Nanobody variants against a bacterial Mrr-like N-terminal domain protein

Target sequence, from a bacterial restriction system protein containing an Mrr-like N-terminal domain: METKKINEEIQNYVLKIINDQFMYSEEIVDKCLEFFGDRISTPNPKLTIKNQIKILSDEKLVAYYHGYKITAKGKAQI

Starting nanobody (VHH) sequence: QVQLVESGGALVQPGGSLRLSCAASGFSLSNAIVRWYRQAPGKEREWVAAILISLDITTYEDSVKGRFTISRDDARNTVYLQMNSLKPEDTAVYYCAAKRVSKLRYGSGGLGKDHWGQGTQVTVSS

This is the structural model for those sequences.
Amino acid sequence: METKKINEEIQNYVLKIINDQFMYSEEIVDKCLEFFGDRISTPNPKLTIKNQIKILSDEKLVAYYHGYKITAKGKAQI
Amino acid sequence: QVQLVESGGALVQPGGSLRLSCAASGFSLSNAIVRWYRQAPGKEREWVAAILISLDITTYEDSVKGRFTISRDDARNTVYLQMNSLKPEDTAVYYCAAKRVSKLRYGSGGLGKDHWGQGTQVTVSS
């Protein structure tokens, strides 16, 4: 399992779990840890997940307003 | 008492198909993550596929993508693994595991335990 593939899976999962609701970053991280478990084999799995959230935000696939919410651009990718 | 029971394993020829079942009792799968693992003789157990039941989110290990599909029957509290285009390297004991989704809201990860089935043997051989 290569880290690049798991990162893409994390991003897709984040988009799907926030598709219909706002979610704070701490909850997103916890749900990713819960779903992926040991498949995130990096030294700091929480940081790995937080980095994927940042990438999604930088690409404007999610936006922050009292938690993260998917954008129309993000919905188009799922 | 929580129990998971796998069934459906069999001897099949290469290219064949099987559907495995993971039936749960004492535990509702509606708010669970269900994972399939497999273990071939002399090898470590490996993850195969997972589903978050509440949102119907599935993911698959690369070697089974396009050949294996998770589905569920909520009324029977059962998850299925449809295995198509089976290959000799798919030979293994298949296990399902289920974990209740955490209701945590403040950063404490769920300590919920995976519950494991006993496994079902799949043999792909001519």

The site was a mostly helical surface where the target's Y13, I17 and F35 lay among charged residues (numbering is sequential along each chain). In the binder's CDR1, I33 rested against target E34 and F35, and R35 hydrogen-bonded to their backbone. In CDR2, A50, L52, L55 and I57 covered target Y13, K16, I17 and F35, while T59 touched F35 and hydrogen-bonded to target E9. Framework W47 met target R39, framework D62 formed a salt bridge with target K5, and V101 in CDR3 lay against target E34.

All structures and binding outcomes here were predicted, not measured. Each variant was made from the best design so far, called the parent sequence, and compared with it.

Upon L52Y, R100Y and V101A, the complex was predicted to form less readily. In the parent, L52 sat against target Y13 and F35, and both CDR3 residues reached target E34. The variant could not be placed reliably. Tyrosine may have been too bulky at 52, though no mutation was tested alone.

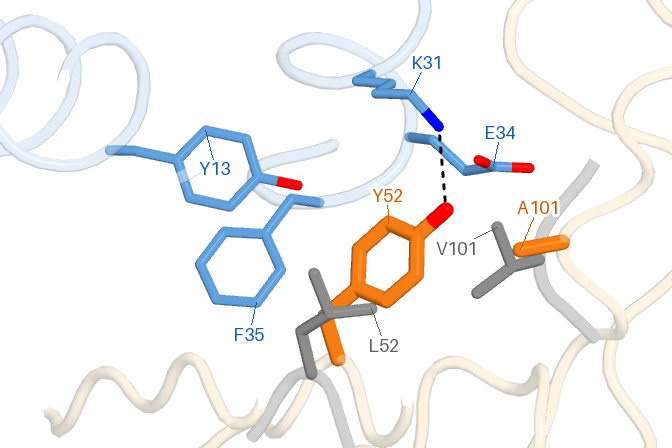
L52Y and V101A near target Y13, E34 and F35, with old side chains gray, new ones orange and target residues blue. Each close-up shows one of several predicted models, with close polar atoms joined by dashes; only those that persist from model to model count as bonds in the text.

The R100K, V101A and K103D variant was expected to be about as able to bind as the parent. These CDR3 mutations loosened contact with target E34, but binder S102 gained a hydrogen bond to it and binder L104 met target E27, perhaps in compensation. The parent was kept.

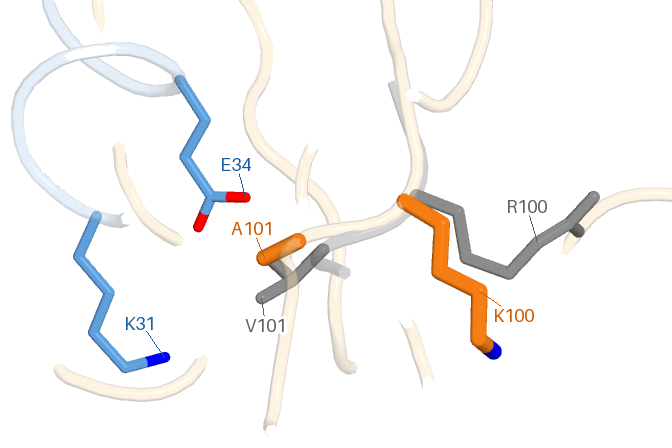
V101A and R100K near target K31 and E34.

The computed effect of L52F with S102T was unfavorable. S102 had only grazed target K31 and E34, whereas L52 lay on the hydrophobic patch. No dependable complex emerged, again suggesting that a ring at 52 fitted poorly beside target Y13 and F35.

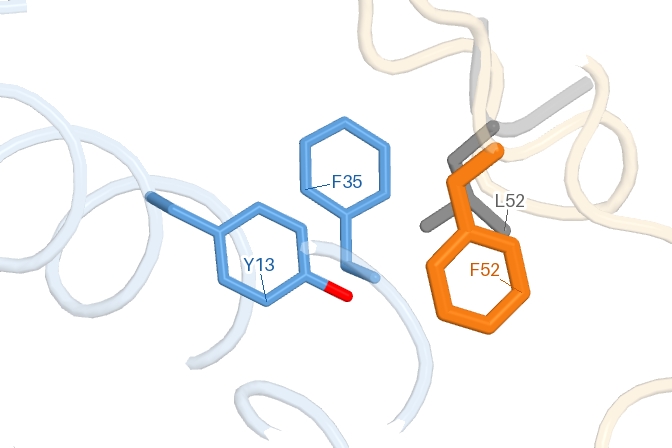
L52F beside target Y13 and F35.

Upon R35G, S102W and S108T, the modelled complex formed less readily, and its geometry was uncertain. The two CDR3 serines had made only light contact, so the likelier cost was removing the arginine that hydrogen-bonded to the target backbone.

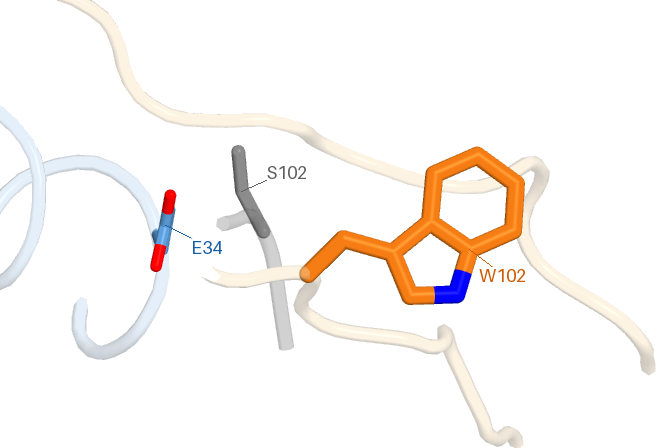
S102W beside target E34.

The I33L, L55I and R100F variant was predicted to be less able to bind, and had no clear docking position. Swapping leucine and isoleucine preserves hydrophobicity but moves a branch, which may have disturbed the fit of binder 33 on target E34 and F35, or of binder 55 on target I17. R100F could also have contributed.

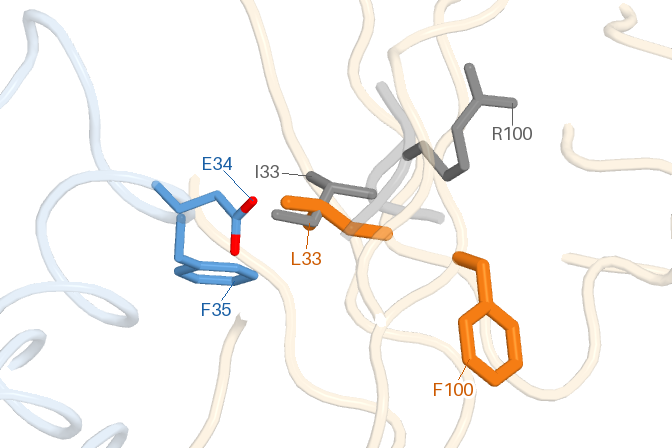
I33L and R100F near target E34 and F35.

For I33F, A50W and I57L, the predicted effect was unfavorable. Binder I33 and A50 had both touched target F35, and I57 had lain on target Y13 and K16. Large rings plausibly crowded F35, but the structure was too uncertain to confirm this.

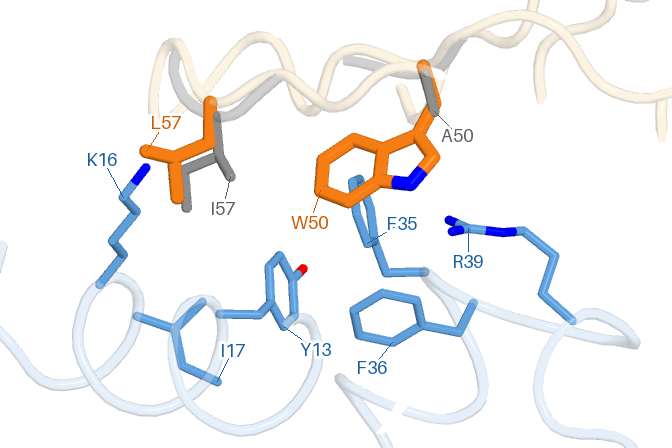
I57L and A50W, with the variant laid onto the earlier design's pose, near target Y13, K16, F35 and R39.

Upon I53T, G110A and D114F, the complex was predicted to form more readily, and this became the parent sequence. Position 53 in CDR2 stayed off the target. In CDR3, A110 gained contact with target L33, F114 brushed target E34, and K99 formed a salt bridge with E34. Removing the negative charge at 114 may have freed that lysine, although the mutations were not separated. The gain came despite binder K65 approaching the like-charged target K5.

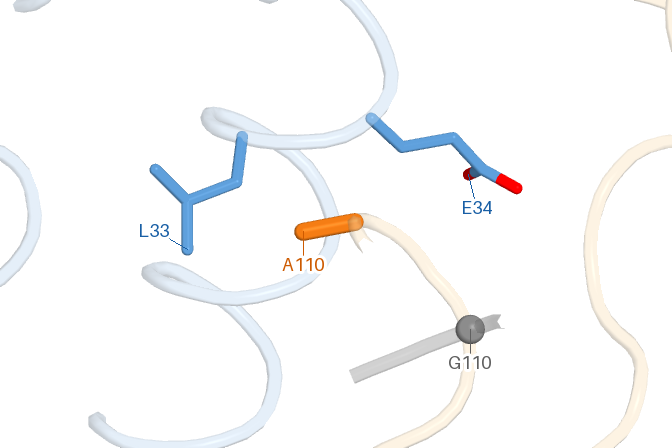
G110A near target L33 and E34, with the old binder laid onto the new pose.

The R35M, T59E and G107H variant was expected to be far less able to bind, and gave no reliable structure. In the parent, these positions had hydrogen-bonded to the target: R35 to the E34 and F35 backbone, T59 to E9, and the G107 backbone to D30. Methionine cannot replace arginine as a donor, and the new glutamate may have repelled target E9.

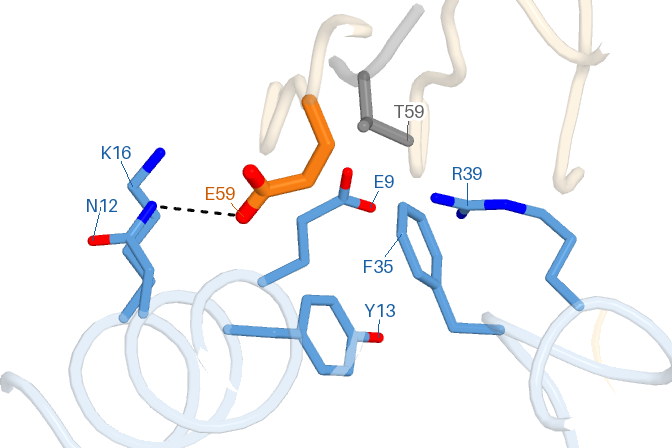
T59E near target E9, N12, Y13 and F35.

The modelled effect of L52D with T59M was unfavorable. D52 still touched target F35 but traded packing against target Y13 for a hydrogen bond. M59 lost the bond to target E9 while spreading across E9, N12, Y13, F35 and F36. Placing a charge among aromatic rings may have cost more than the new contacts returned.

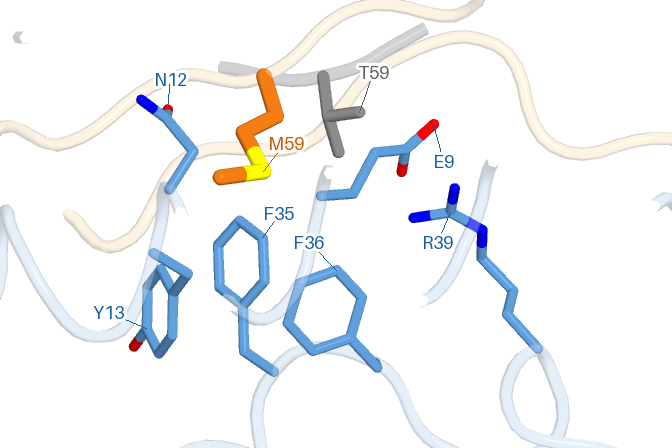
T59M near target E9, N12, Y13, F35 and F36.

Upon L52D and R100K, the computed complex formed less readily. D52 again hydrogen-bonded to target Y13, K100 grazed target E34 as arginine had, and binder A110 left target L33. With so conservative a second mutation, the aspartate was the likelier cause.

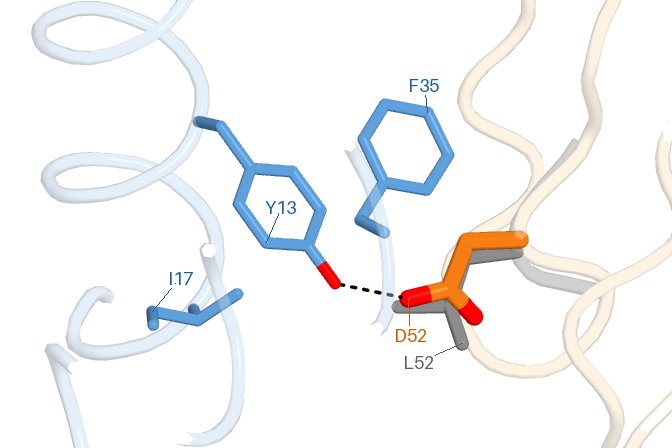
L52D near target Y13, I17 and F35.

The I57W and K99I variant was predicted to be much less able to bind, with no trustworthy placement. Isoleucine at 99 could not keep the salt bridge to target E34, and tryptophan may have been too large for the place I57 held against target Y13 and K16.

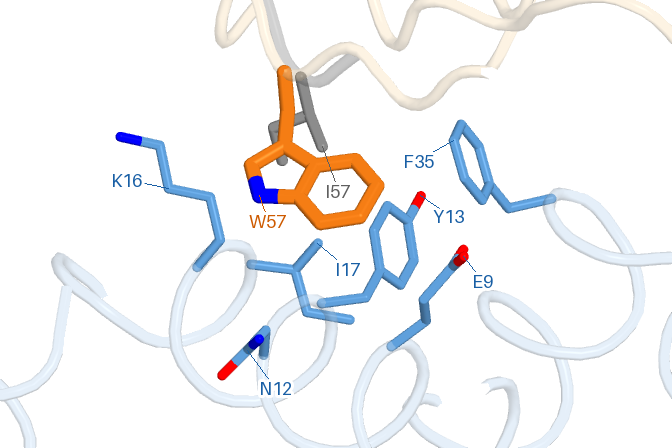
I57W near target Y13, K16 and I17.

For R35G, I51L and G109E, the computed effect was strongly unfavorable, and the binding mode was unresolved. I51 had only skimmed target F35, and G109 target D30 and E34. Losing the arginine's hydrogen bonds was the likeliest cause, possibly compounded by adding an acid near acidic target residues.

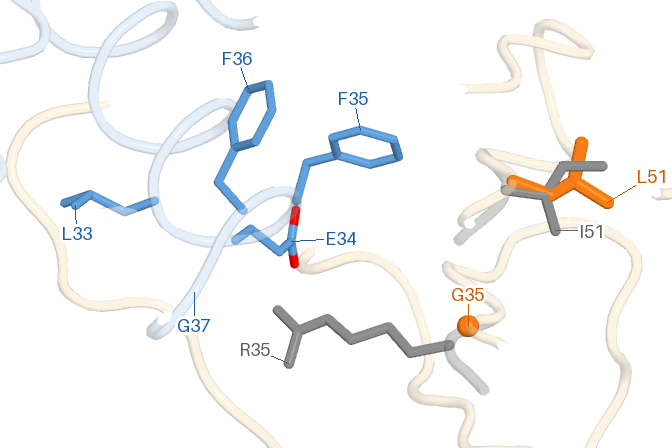
R35G and I51L near target E34, F35 and F36.

Upon V101Y, Y106K and G109H, the complex was predicted to form about as readily, and the parent was kept. Y101 settled against target K31, and the backbone hydrogen bond of binder S102 moved from target E34 to K31. H109 only brushed target E34, while binder 106 and 110 lost contact with target E26 and L33. CDR3 seemed to exchange contacts of similar worth.

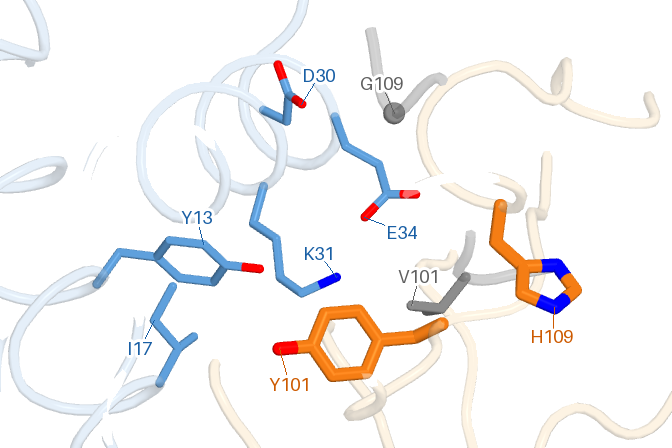
V101Y and G109H near target D30, K31 and E34.

The K103T and G109Y variant was expected to bind about as well as the parent and was not retained. Position 103 remained off the target. Y109 lay across target D30, L33 and E34, but binder A110 lost its contact with L33, perhaps offsetting the gain.

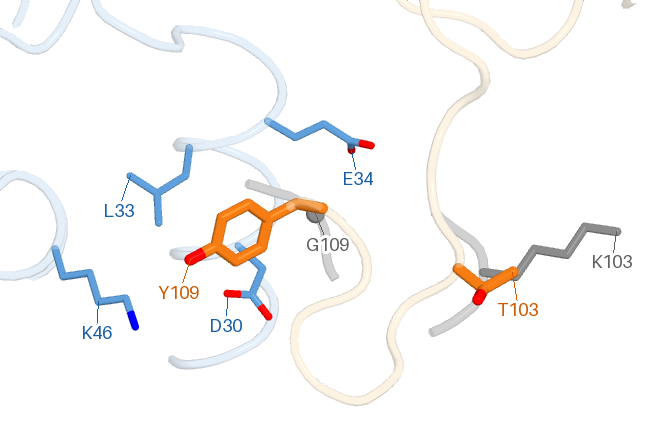
G109Y and K103T near target D30, L33 and E34.

The predicted effect of Y106N, S108K and G109D was essentially null, leaving the parent unchanged. Binder 106, 108 and 110 lost contact with target E26, D30 and L33, and D109 only grazed target E34. In apparent exchange, binder S102 gained a hydrogen bond to E34 and binder L104 reached target E27.

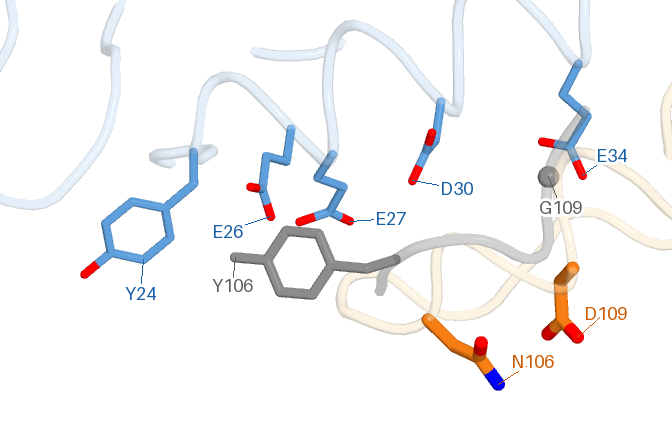
Y106N and G109D near target E26, E27, D30 and E34.

Upon R35A and R100G, the modelled complex formed far less readily and had no settled arrangement. R100 had been marginal to the interface, so the loss again pointed to R35, whose bonds to the target backbone alanine cannot make.

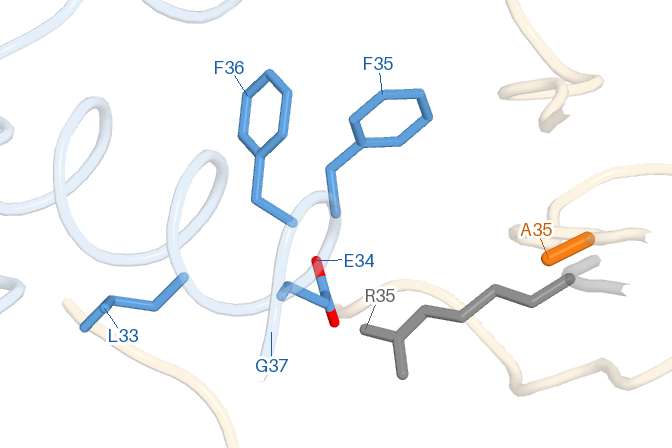
R35A near target E34, F35 and G37.

The V101A and L104G variant was predicted to be better able to bind and became the parent sequence. A101 and G104 only brushed target E34 and E27, but binder S102 gained a backbone hydrogen bond to target K31 and a side-chain bond to E34. Binder A110 no longer packed against target L33. Smaller neighbors may have let the serine settle closer. V101A had brought no gain in earlier combinations, so its value probably depended on context.

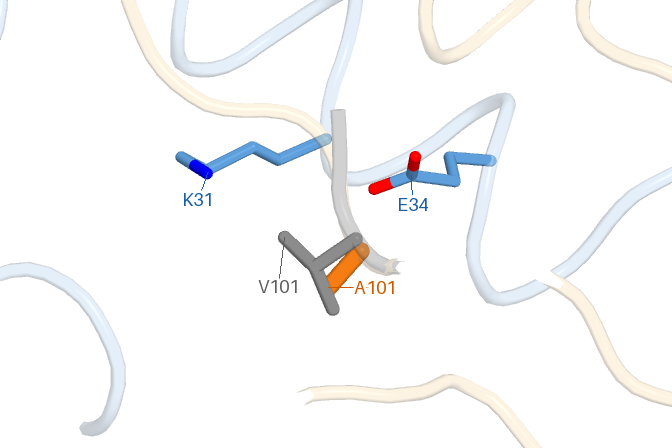
V101A near target K31 and E34.

For R35V, R100Y and A110M, the computed effect was strongly unfavorable. V35 lost the arginine's bonds to the target backbone, and the salt bridge from binder K99 to target E34 also disappeared. Y100 remained peripheral, and M110 made no lasting contact. This fitted a role for R35 as an anchor.

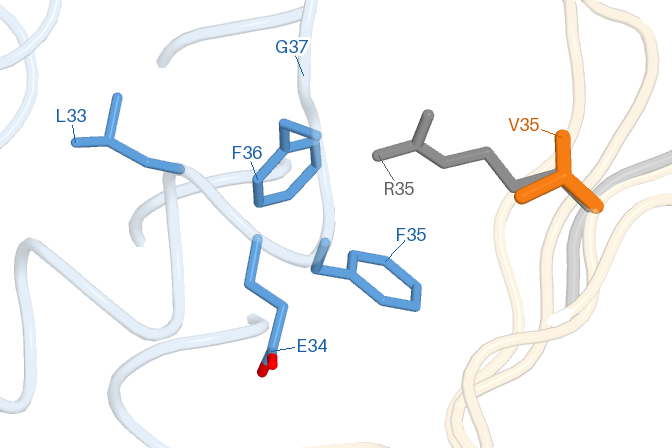
R35V near target E34, F35 and G37.

Upon T59Y, G107T and G112E, the complex was predicted to form more readily, and all three were kept. Y59 gave up threonine's hydrogen bond to target E9 but lay against target E9, N12, Y13 and F35, bonding to N12 and the Y13 backbone. Tyrosine's ring and hydroxyl suit such a partly aromatic, partly polar surface. T107 and E112 made no stable target contact, so Y59 was a plausible but unisolated cause.

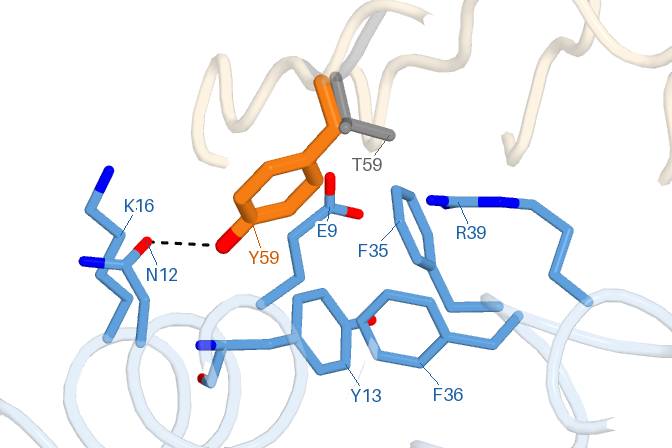
T59Y near target E9, N12, Y13 and F35.

This variant was the best overall and was predicted to bind far better than the start, with a confidently modelled interface. It carried I53T, T59Y, V101A, L104G, G107T, G110A, G112E and D114F.

Final sequence: QVQLVESGGALVQPGGSLRLSCAASGFSLSNAIVRWYRQAPGKEREWVAAILTSLDITYYEDSVKGRFTISRDDARNTVYLQMNSLKPEDTAVYYCAAKRASKGRYTSGALEKFHWGQGTQVTVSS

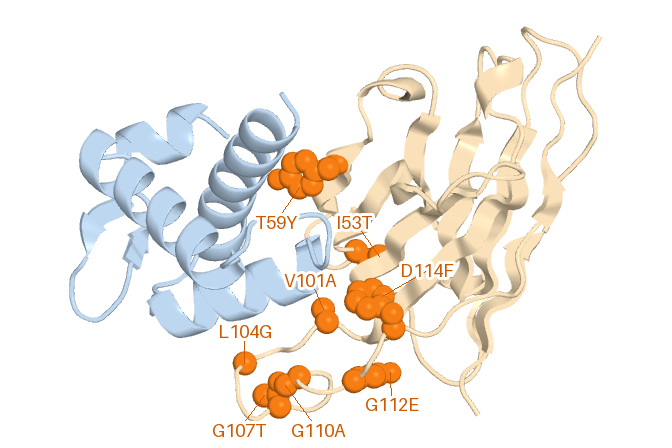
The whole final complex, with the target pale blue, the binder pale orange and side chains that differ from the start as orange spheres.

Against this target, the predictions favored a binder with arginine at 35, bonding to the backbone of target E34 and F35, and aliphatic side chains at 33, 50, 52, 55 and 57 over target Y13, I17 and F35. The favored design also had tyrosine at 59 reaching target N12 and Y13, lysine at 99 paired with target E34, and serine at 102 bonding to target K31 and E34, with small residues at 101 and 104. Framework W47 and D62 kept their contacts with target R39 and K5 but were never varied.

The predictions disfavored every variant that replaced binder R35 or K99, put a ring or an acid at 52, or put a large aromatic at 33, 50 or 57, although each such mutation came with others. CDR3 positions 103 and 106 to 109 tolerated varied side chains, and the contact between binder A110 and target L33 appeared dispensable.